Scientist: The target is a macroglobulin domain-containing protein from Dethiobacter alkaliphilus, possibly just one domain of it: MQQPIKLSANTNQSSYAAMEAVTVTIYARRNGDPAPSEQISLAVFRPTGTRTYRTKVHTDKNGICHTVFHLDARDITGSYSVEARASDGSLALTSFLVI

The starting nanobody, numbered sequentially along its chain, is: EVQLQASGGGLVQAGGSLRLSCAASGRTVSDYNVAWFRQAPGKEREFVTAIEGGDDGASYTDSVKGRFTISRDNAKNTVYLEMNSLKPEDTAVYYCATSGSEKDFPIHLAEFYKYWGQGTQVTVSS

The two are predicted to dock like this:
């Protein structure tokens, strides 16, 4: 029986100004070891609930993946939600502010 | 009108199992996101798990992953939550909820779910 994936996600800053780039880093582990080559589905949502960014990335040999996106004119101020999901349904959640 | 009926709660010893049901009427649940939230006494309501409409993608919070399984029976228009290896920390009122017409929203945020069932109490004794 395969152990569940443990995910964590963070952003490079807790708050951003308009038009800035946001870097999201995701870590995947299985039974305490890096989980390489795992497909991670990432979505980022505005305070209104509308999606501003979506991608699929794969973890590297260290169980890490990164993605970068830019905030744009439709990205209002407020708290943004980040949802990262592994193929087994494991979910990692984080947030950031746009000021 | 969309209505959800949550059931299956009860008292169980730690390590035991329960199966919660969320029966829906007024819509076909296979097309919409359905989530389970729970609220323990003195705590804020928290996201537990969700199943996405259409392709049955499931998401689980870390505290329940590996112990809980969400599934859907389209013939019965019902979503289930299989709860195994229960711990006292799982004691809470469990609520099922489903989305309105929008499917693309943060699945872990209760504010984006339009229709809610009555809660069902789960109590896990040590």
């Amino acid at each position: 029986m395969q152990q569940p994936i443990k995910l964590s996600a963070n952003t490079n800053q807790s708050s951003y100004a308009a038009m800035e780039a946001v870097t999201v880093t995701i870590y995947a582990r299985r039974n305490g070891d890096p989980a390489p080559s795992e497909q991670i589905s990432l979505a980022v949502f505005r305070p209104t609930g509308t999606r501003t960014y979506r991608t699929k990335v794969h973890t590297d040999k260290n169980g890490i993946c990164h993605t970068v996106f830019h905030l744009d004119a439709r990205d209002i101020t407020g708290s943004y939600s980040v949802e990262a999901r592994a193929s087994d349904g494991s979910l990692a959640l984080t947030s950031f502010l746009v000021i | 009108e969309v209505q959800l009926q949550a059931s299956g709660g009860g008292l169980v010893q730690a390590g035991g199992s329960l199966r919660l049901s969320c029966a829906a009427s007024g819509r076909t649940v296979s097309d919409y996101n359905v989530a389970w939230f729970r609220q323990a006494p003195g705590k804020e309501r928290e996201f537990v798990t969700a199943i996405e409409g259409g392709d049955d993608g499931a998401s689980y919070t870390d505290s329940v992953k590996g112990r809980f399984t969400i599934s859907r029976d389209n013939a019965k228009n019902t979503v289930y939550l299989e709860m195994n290896s229960l711990k006292p920390e799982d004691t809470a009122v469990y609520y099922c909820a489903t989305s309105g017409s929008e499917k693309d929203f943060p699945i872990h945020l209760a504010e984006f779910y339009k229709y809610w069932g009555q809660g069902t109490q789960v109590t896990v004794s040590s």

Colleague: All structures and binding changes here are computed predictions, not laboratory measurements.

Scientist: Can I order the nanobody with E52→L and D104→E without worrying about losing binding?

Colleague: No, predicted binding drops. In the binder's CDR2, position 52 only grazes target R85, as glutamate or leucine. In CDR3, D104 rests against target R51 and forms a salt bridge with it; the longer glutamate bridges to R51 and R54 but loses the packing. Removing a negative charge near R85 may also cost something, but the substitutions can't be judged separately. The starting design remains the current lead.

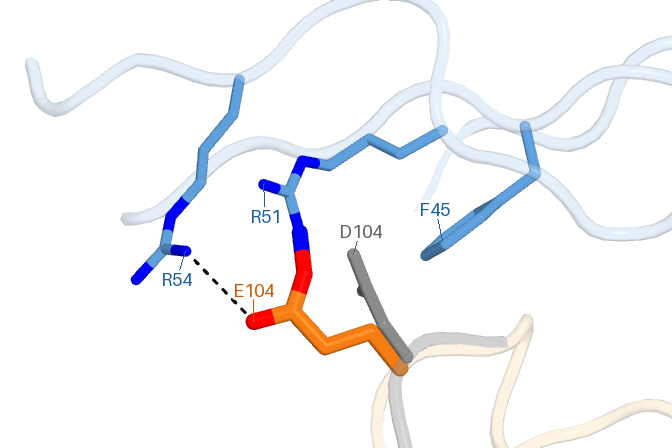
D104→E near target F45, R51 and R54, with the old side chain gray, the new one orange and target residues blue. Dashes in these pictures mark polar contacts in a single prediction; the description keeps to bonds found in a majority of the models.

Scientist: Can you tell me whether S59→Q improves or worsens binding?

Colleague: It worsens predicted binding sharply. Binder S59, in CDR2, sits against target L91, and with glutamine the model finds no reliable binding arrangement. I infer that there is little room for a longer side chain.

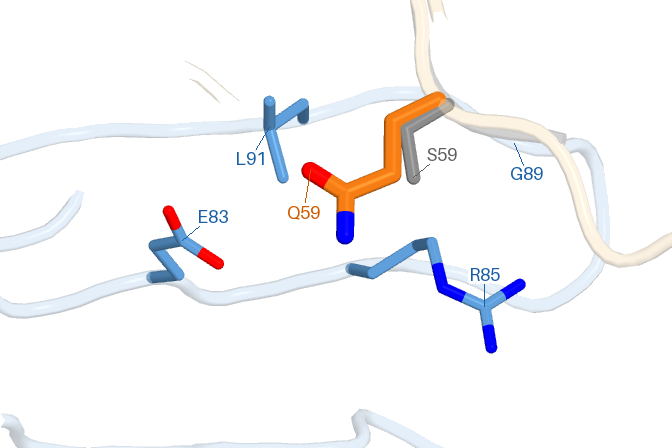
S59→Q laid onto the earlier design's pose, near target E83, R85, G89 and L91.

Scientist: Would F105→Y with L109→F compromise the binder's hold?

Colleague: Yes, the modelled hold weakens greatly. Both CDR3 residues make only light contact in the current lead, F105 with target F45 and G49, and L109 with target S81. The new design can't be placed with confidence. Added bulk might disturb the loop, though either substitution could be responsible.

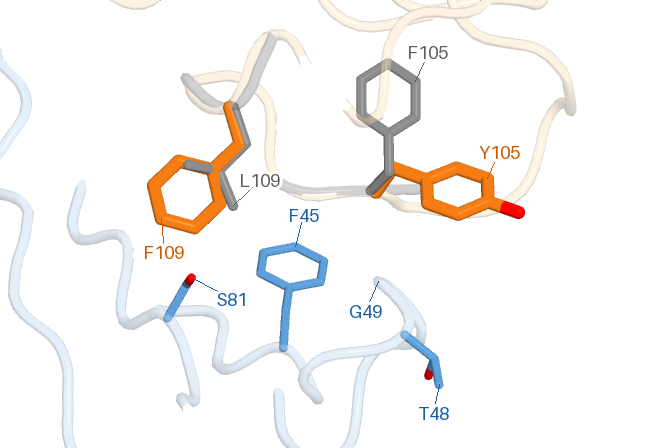
F105→Y and L109→F near target F45, T48, G49 and S81.

Scientist: With D31→T, does the binder become less sticky toward the target?

Colleague: No, it is predicted to become stickier, so this design is now the current lead. Position 31, in CDR1, has no consistent target contact before or after. Binder D104 gains packing against target F45, so the effect may be indirect, but the contacts don't show how it arises.

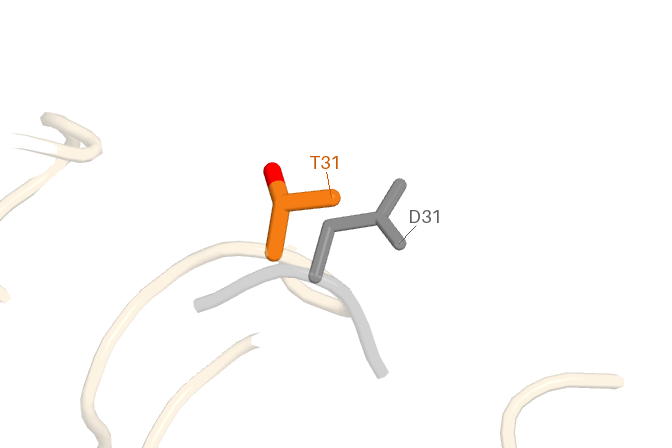
D31→T, with no target residue close enough to be drawn.

Scientist: Can I add F105→V without risking binding?

Colleague: No, binding is expected to fall, so F105 stays. Valine brushes target F45 and G49 much as phenylalanine does. Elsewhere, binder I107 gains packing on target L91, while D104 loses its packing on F45. The aromatic ring may help shape CDR3 despite touching the target so lightly.

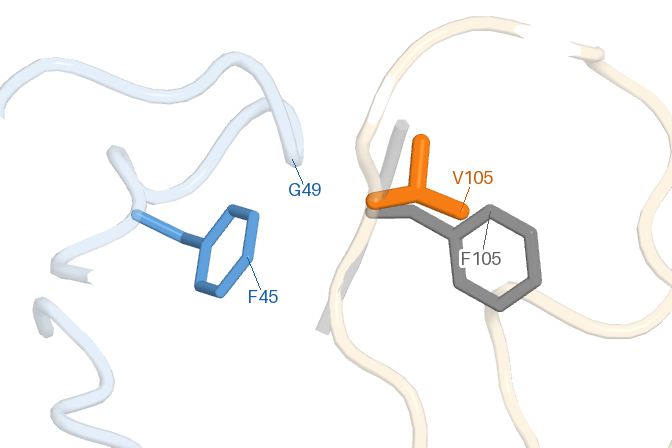
F105→V beside target F45 and G49.

Scientist: Does G57→Y with P106→E improve or worsen binding?

Colleague: It makes predicted binding much worse, leaving no dependable pose. Binder G57, in CDR2, only skims target R85, whereas P106, in CDR3, nestles against target F45, G49 and S81. Trading a rigid, nonpolar ring for a charge near target E83 could be costly, but this design doesn't separate that from the tyrosine's effect.

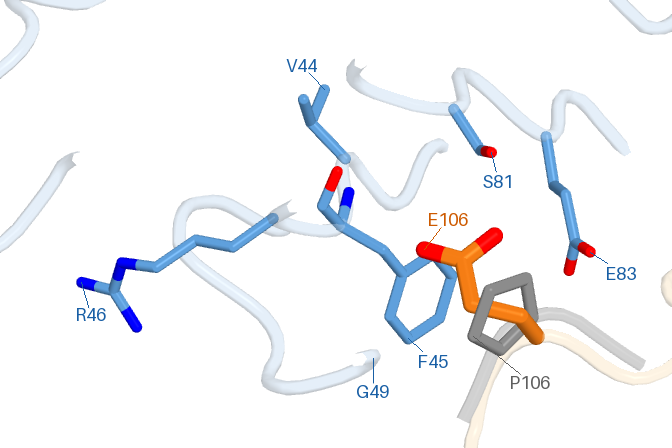
P106→E laid onto the earlier design's pose, near target F45, G49, S81 and E83.

Scientist: Would I107→M loosen the binder's hold?

Colleague: Yes, considerably, in the prediction. This CDR3 position keeps its backbone hydrogen bond to target E83, and binder S59 even gains a hydrogen bond to target R85, so the contacts don't explain the loss. Perhaps branched isoleucine steadies the loop better than flexible methionine.

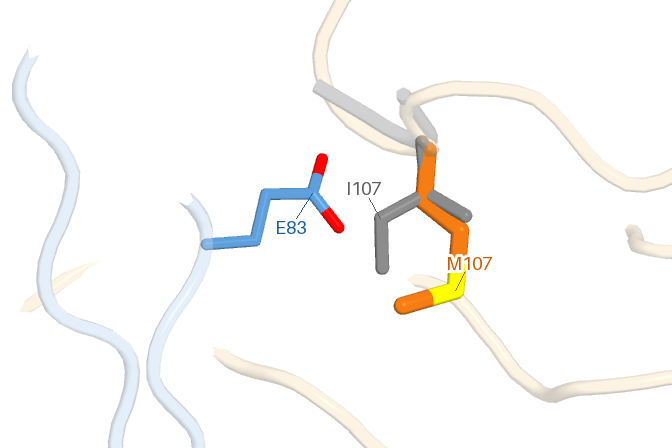
I107→M beside target E83.

Scientist: With D104→Y and F112→Y, is the binder less sticky?

Colleague: Yes, it is predicted to be far less sticky, and its placement becomes uncertain. In the current lead, D104 touches target F45 and pairs with R51, while F112, also in CDR3, lies against target T48 and G49. Tyrosine at 104 can't form that salt bridge, and tyrosine at 112 adds a polar group. Either might matter.

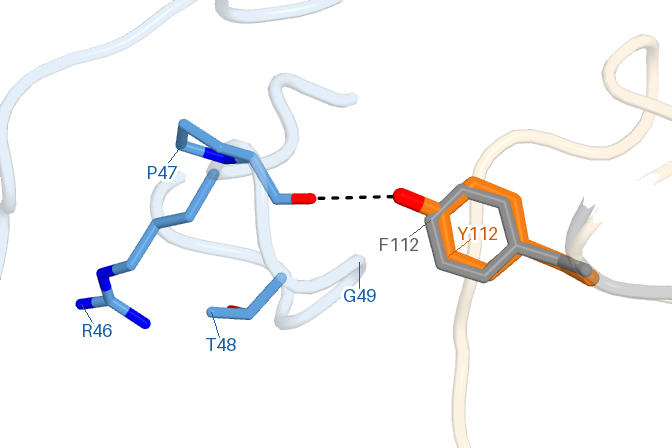
F112→Y near target R46, P47, T48 and G49.

Scientist: Could I order I107→Q with H108→I and expect to keep binding?

Colleague: No, computed binding falls steeply, and no convincing complex emerges. Both original residues hydrogen-bond to target E83 through their backbones. Binder H108 also bonds to it through its side chain, and packs against E83 and L93. Isoleucine can't supply that side-chain bond, a plausible cost, although glutamine at 107 may contribute too.

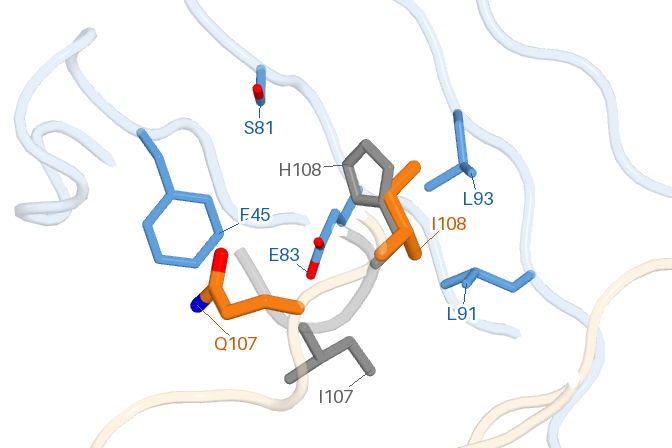
I107→Q and H108→I laid onto the earlier design's pose, near target F45, S81, E83, L91 and L93.

Scientist: Is S59→G better or worse for binding?

Colleague: Neither; the prediction looks about neutral, and the current lead keeps serine. Glycine swaps the packing on target L91 for glancing contacts with R85, G89 and L91, and binder D104 loses its packing on target F45. Set beside the glutamine result, this suggests that smallness matters more here than serine's hydroxyl.

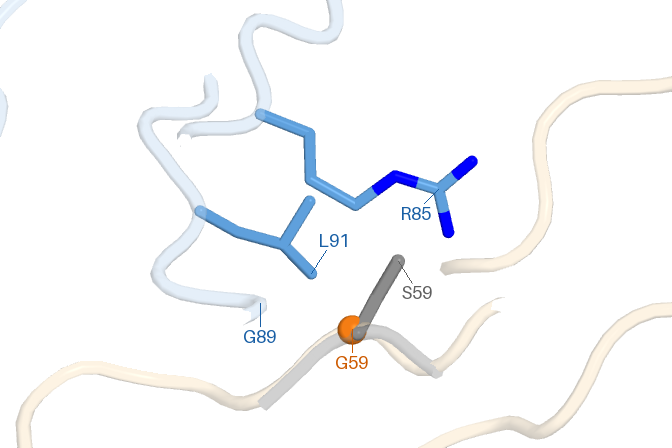
S59→G near target R85, G89 and L91.

Scientist: Is A58→V likely to compromise the hold?

Colleague: Yes, the predicted hold weakens, so alanine stays. This CDR2 position makes a backbone hydrogen bond to target R85 with either residue. Valine adds bulk without adding a contact, but the contacts offer no clear reason for the decline.

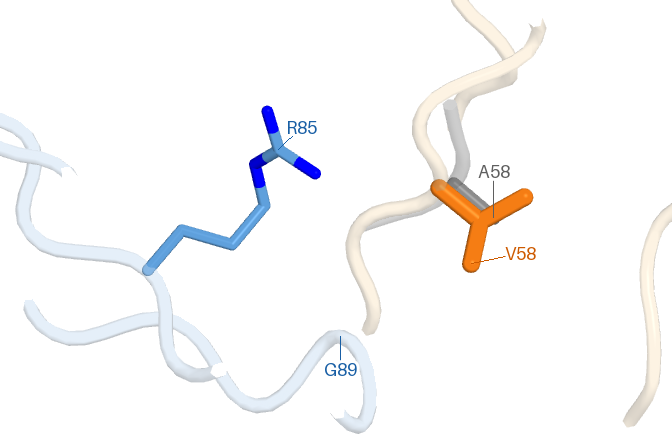
A58→V near target R85 and G89.

Scientist: Does F112→Y on its own make the binder less sticky?

Colleague: Yes, much less sticky, according to the model. Tyrosine preserves the packing on target T48 and G49 and adds hydrogen bonds to the backbone of P47 and G49, so the contacts don't account for the loss. Possibly the hydroxyl gives up more in shedding water than it recovers. This substitution could have been enough to spoil the earlier pairing with D104→Y.

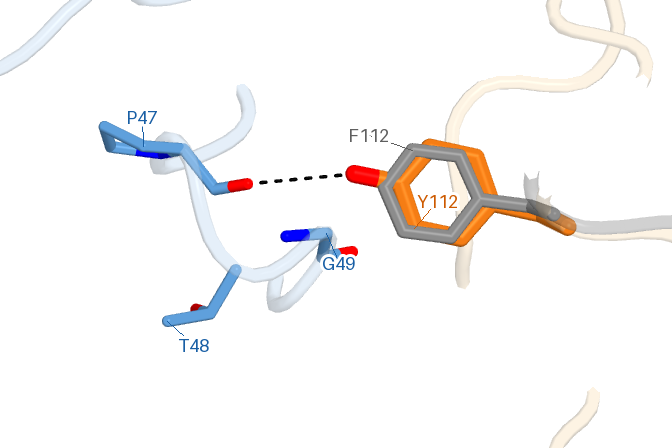
F112→Y beside target P47, T48 and G49.

Scientist: Can I order P106→F without worrying about binding?

Colleague: No, a large loss is predicted, with no trustworthy pose. Proline fits against target F45, G49 and S81 while restricting the binder's backbone. Phenylalanine is nonpolar too, but it is probably too big for this spot, and it removes that restraint.

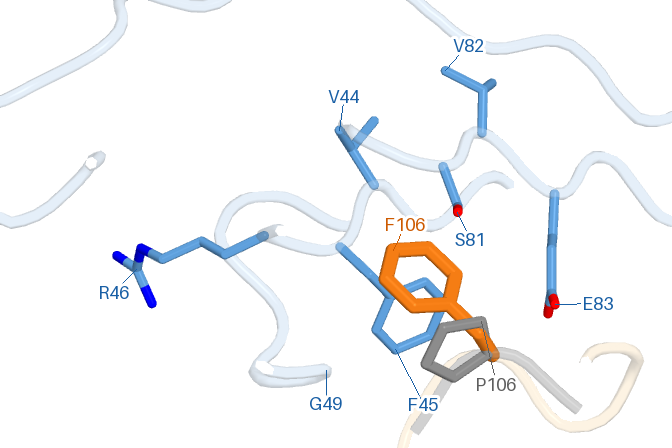
P106→F laid onto the earlier design's pose, near target F45, G49, S81 and E83.

Scientist: Can you tell me whether G57→I helps or hurts?

Colleague: It helps predicted binding, and the design with D31→T and G57→I becomes the current lead. Where glycine hardly reaches target R85, isoleucine packs against it. Arginine has a hydrocarbon stretch below its charged tip, so a nonpolar neighbor can plausibly make useful contact.

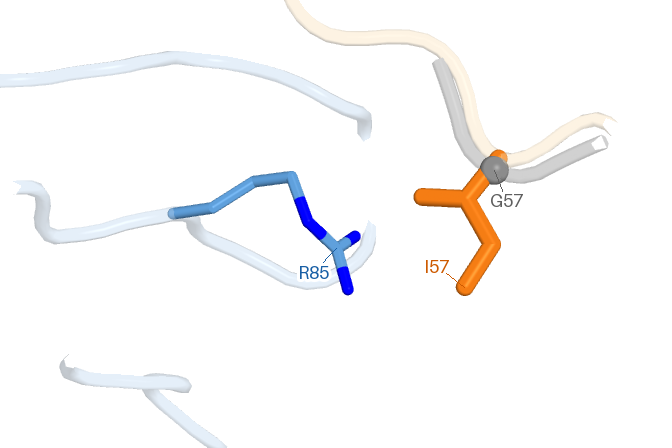
G57→I beside target R85.

Scientist: Would S59→L weaken the hold?

Colleague: Yes, the modelled hold is weaker. Leucine packs on target R85 and G89 instead of L91. Binder E52 gains a salt bridge to R85 and P106 regains packing on target S81, but I57 loses its packing on R85. Leucine may be displacing its neighbor, which fits a preference for small residues at 59. Serine stays.

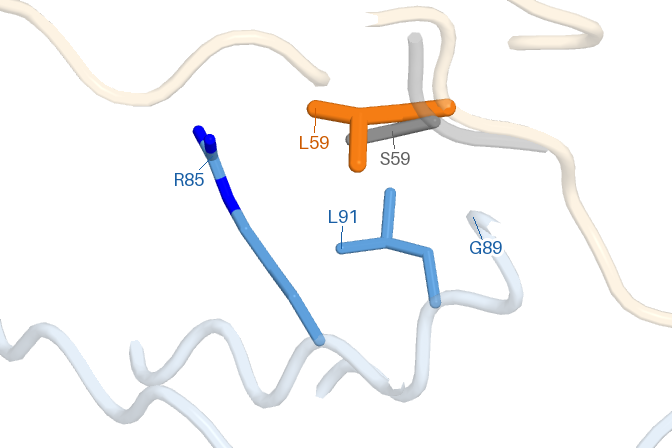
S59→L near target R85, G89 and L91.

Scientist: With P106→L, does the binder lose stickiness?

Colleague: Yes, it is predicted to lose a great deal. In the current lead, proline presses against target F45 and G49; with leucine, the model can't settle on how the proteins meet. As with phenylalanine, nonpolar character seems a poor replacement for proline's compact, rigid shape.

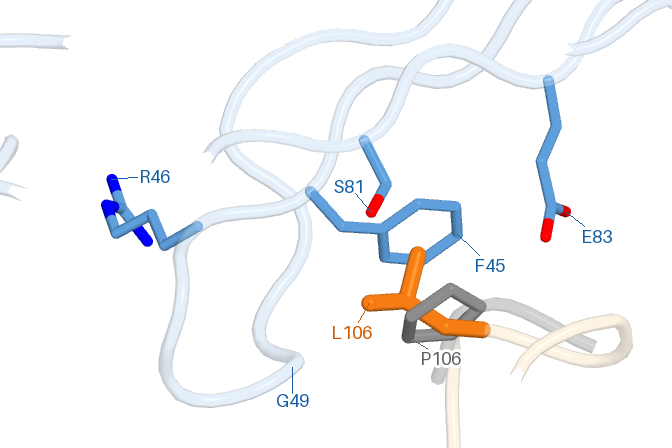
P106→L laid onto the earlier design's pose, near target F45, G49, S81 and E83.

Scientist: Can I order F105→Y with P106→A and count on keeping binding?

Colleague: No, expected binding drops, so neither is kept. Tyrosine packs on target G49 and T50, where phenylalanine only brushes F45 and G49. Alanine keeps proline's contact with F45 and replaces its packing on G49 with a backbone-to-backbone hydrogen bond. Binder D104 shifts its packing from target F45 to R51, and D62 stops packing on target K6. A pose survives, unlike with the larger replacements for proline, which hints that size matters at 106, though the tyrosine complicates that comparison.

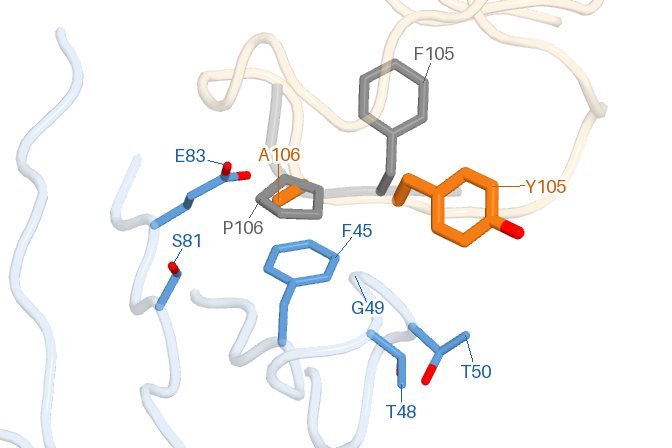
F105→Y and P106→A near target F45, T48, G49 and T50.

Scientist: Does D104→E with E111→K improve or worsen binding?

Colleague: It improves predicted binding, and both join the current lead. Glutamate at 104 keeps the salt bridge to target R51 and the packing on F45, and now packs on R51 too. In CDR3, E111 has no steady target contact, while lysine just reaches target P47. Glutamate's extra reach may help, as may the charge reversal. Neither can take sole credit, especially as D104→E with E52→L fares worse.

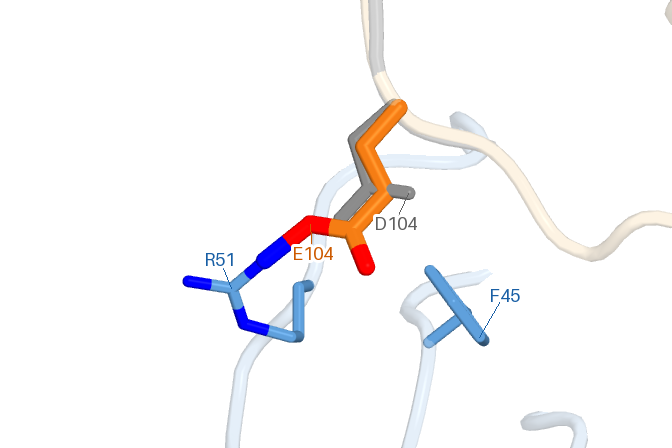
D104→E beside target F45 and R51.

Scientist: Which design is best overall?

Colleague: The one carrying D31→T, G57→I, D104→E and E111→K. It is predicted to bind far better than the starting nanobody, with a confidently modelled interface: EVQLQASGGGLVQAGGSLRLSCAASGRTVSTYNVAWFRQAPGKEREFVTAIEGGDDIASYTDSVKGRFTISRDNAKNTVYLEMNSLKPEDTAVYYCATSGSEKEFPIHLAKFYKYWGQGTQVTVSS

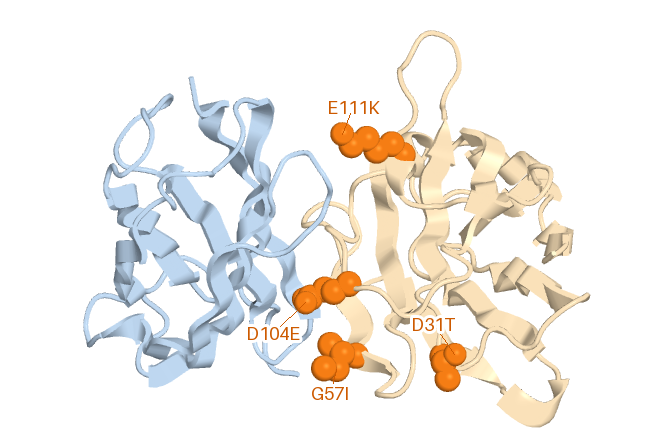
The whole final complex, with the target pale blue, the binder pale orange and side chains that differ from the start as orange spheres.

Scientist: What does this target want from a binder?

Colleague: The predictions favor a CDR3 with an acidic residue at 104 against target R51 and F45, proline at 106 against F45 and G49, and phenylalanine at 112 against T48 and G49. They also favor keeping binder I107 and H108, which hydrogen-bond to target E83, with the histidine also packing on L93.

In CDR2, they favor nonpolar isoleucine at 57 against target R85, which also pairs with binder E52, along with alanine at 58 and a small residue at 59 beside target L91. Threonine at 31 is favored without any steady contact.

The framework carries part of the modelled interface too, although no substitution probes it. Binder F47 packs on target L91, Y60 makes backbone hydrogen bonds with G89 and L91, and D62 and K65 form salt bridges with target K6 and D88, respectively.

The predictions argue against larger side chains at binder positions 58, 59 and 106, valine at 105, methionine at 107 and tyrosine at 112, even where a substitution appears to add contacts.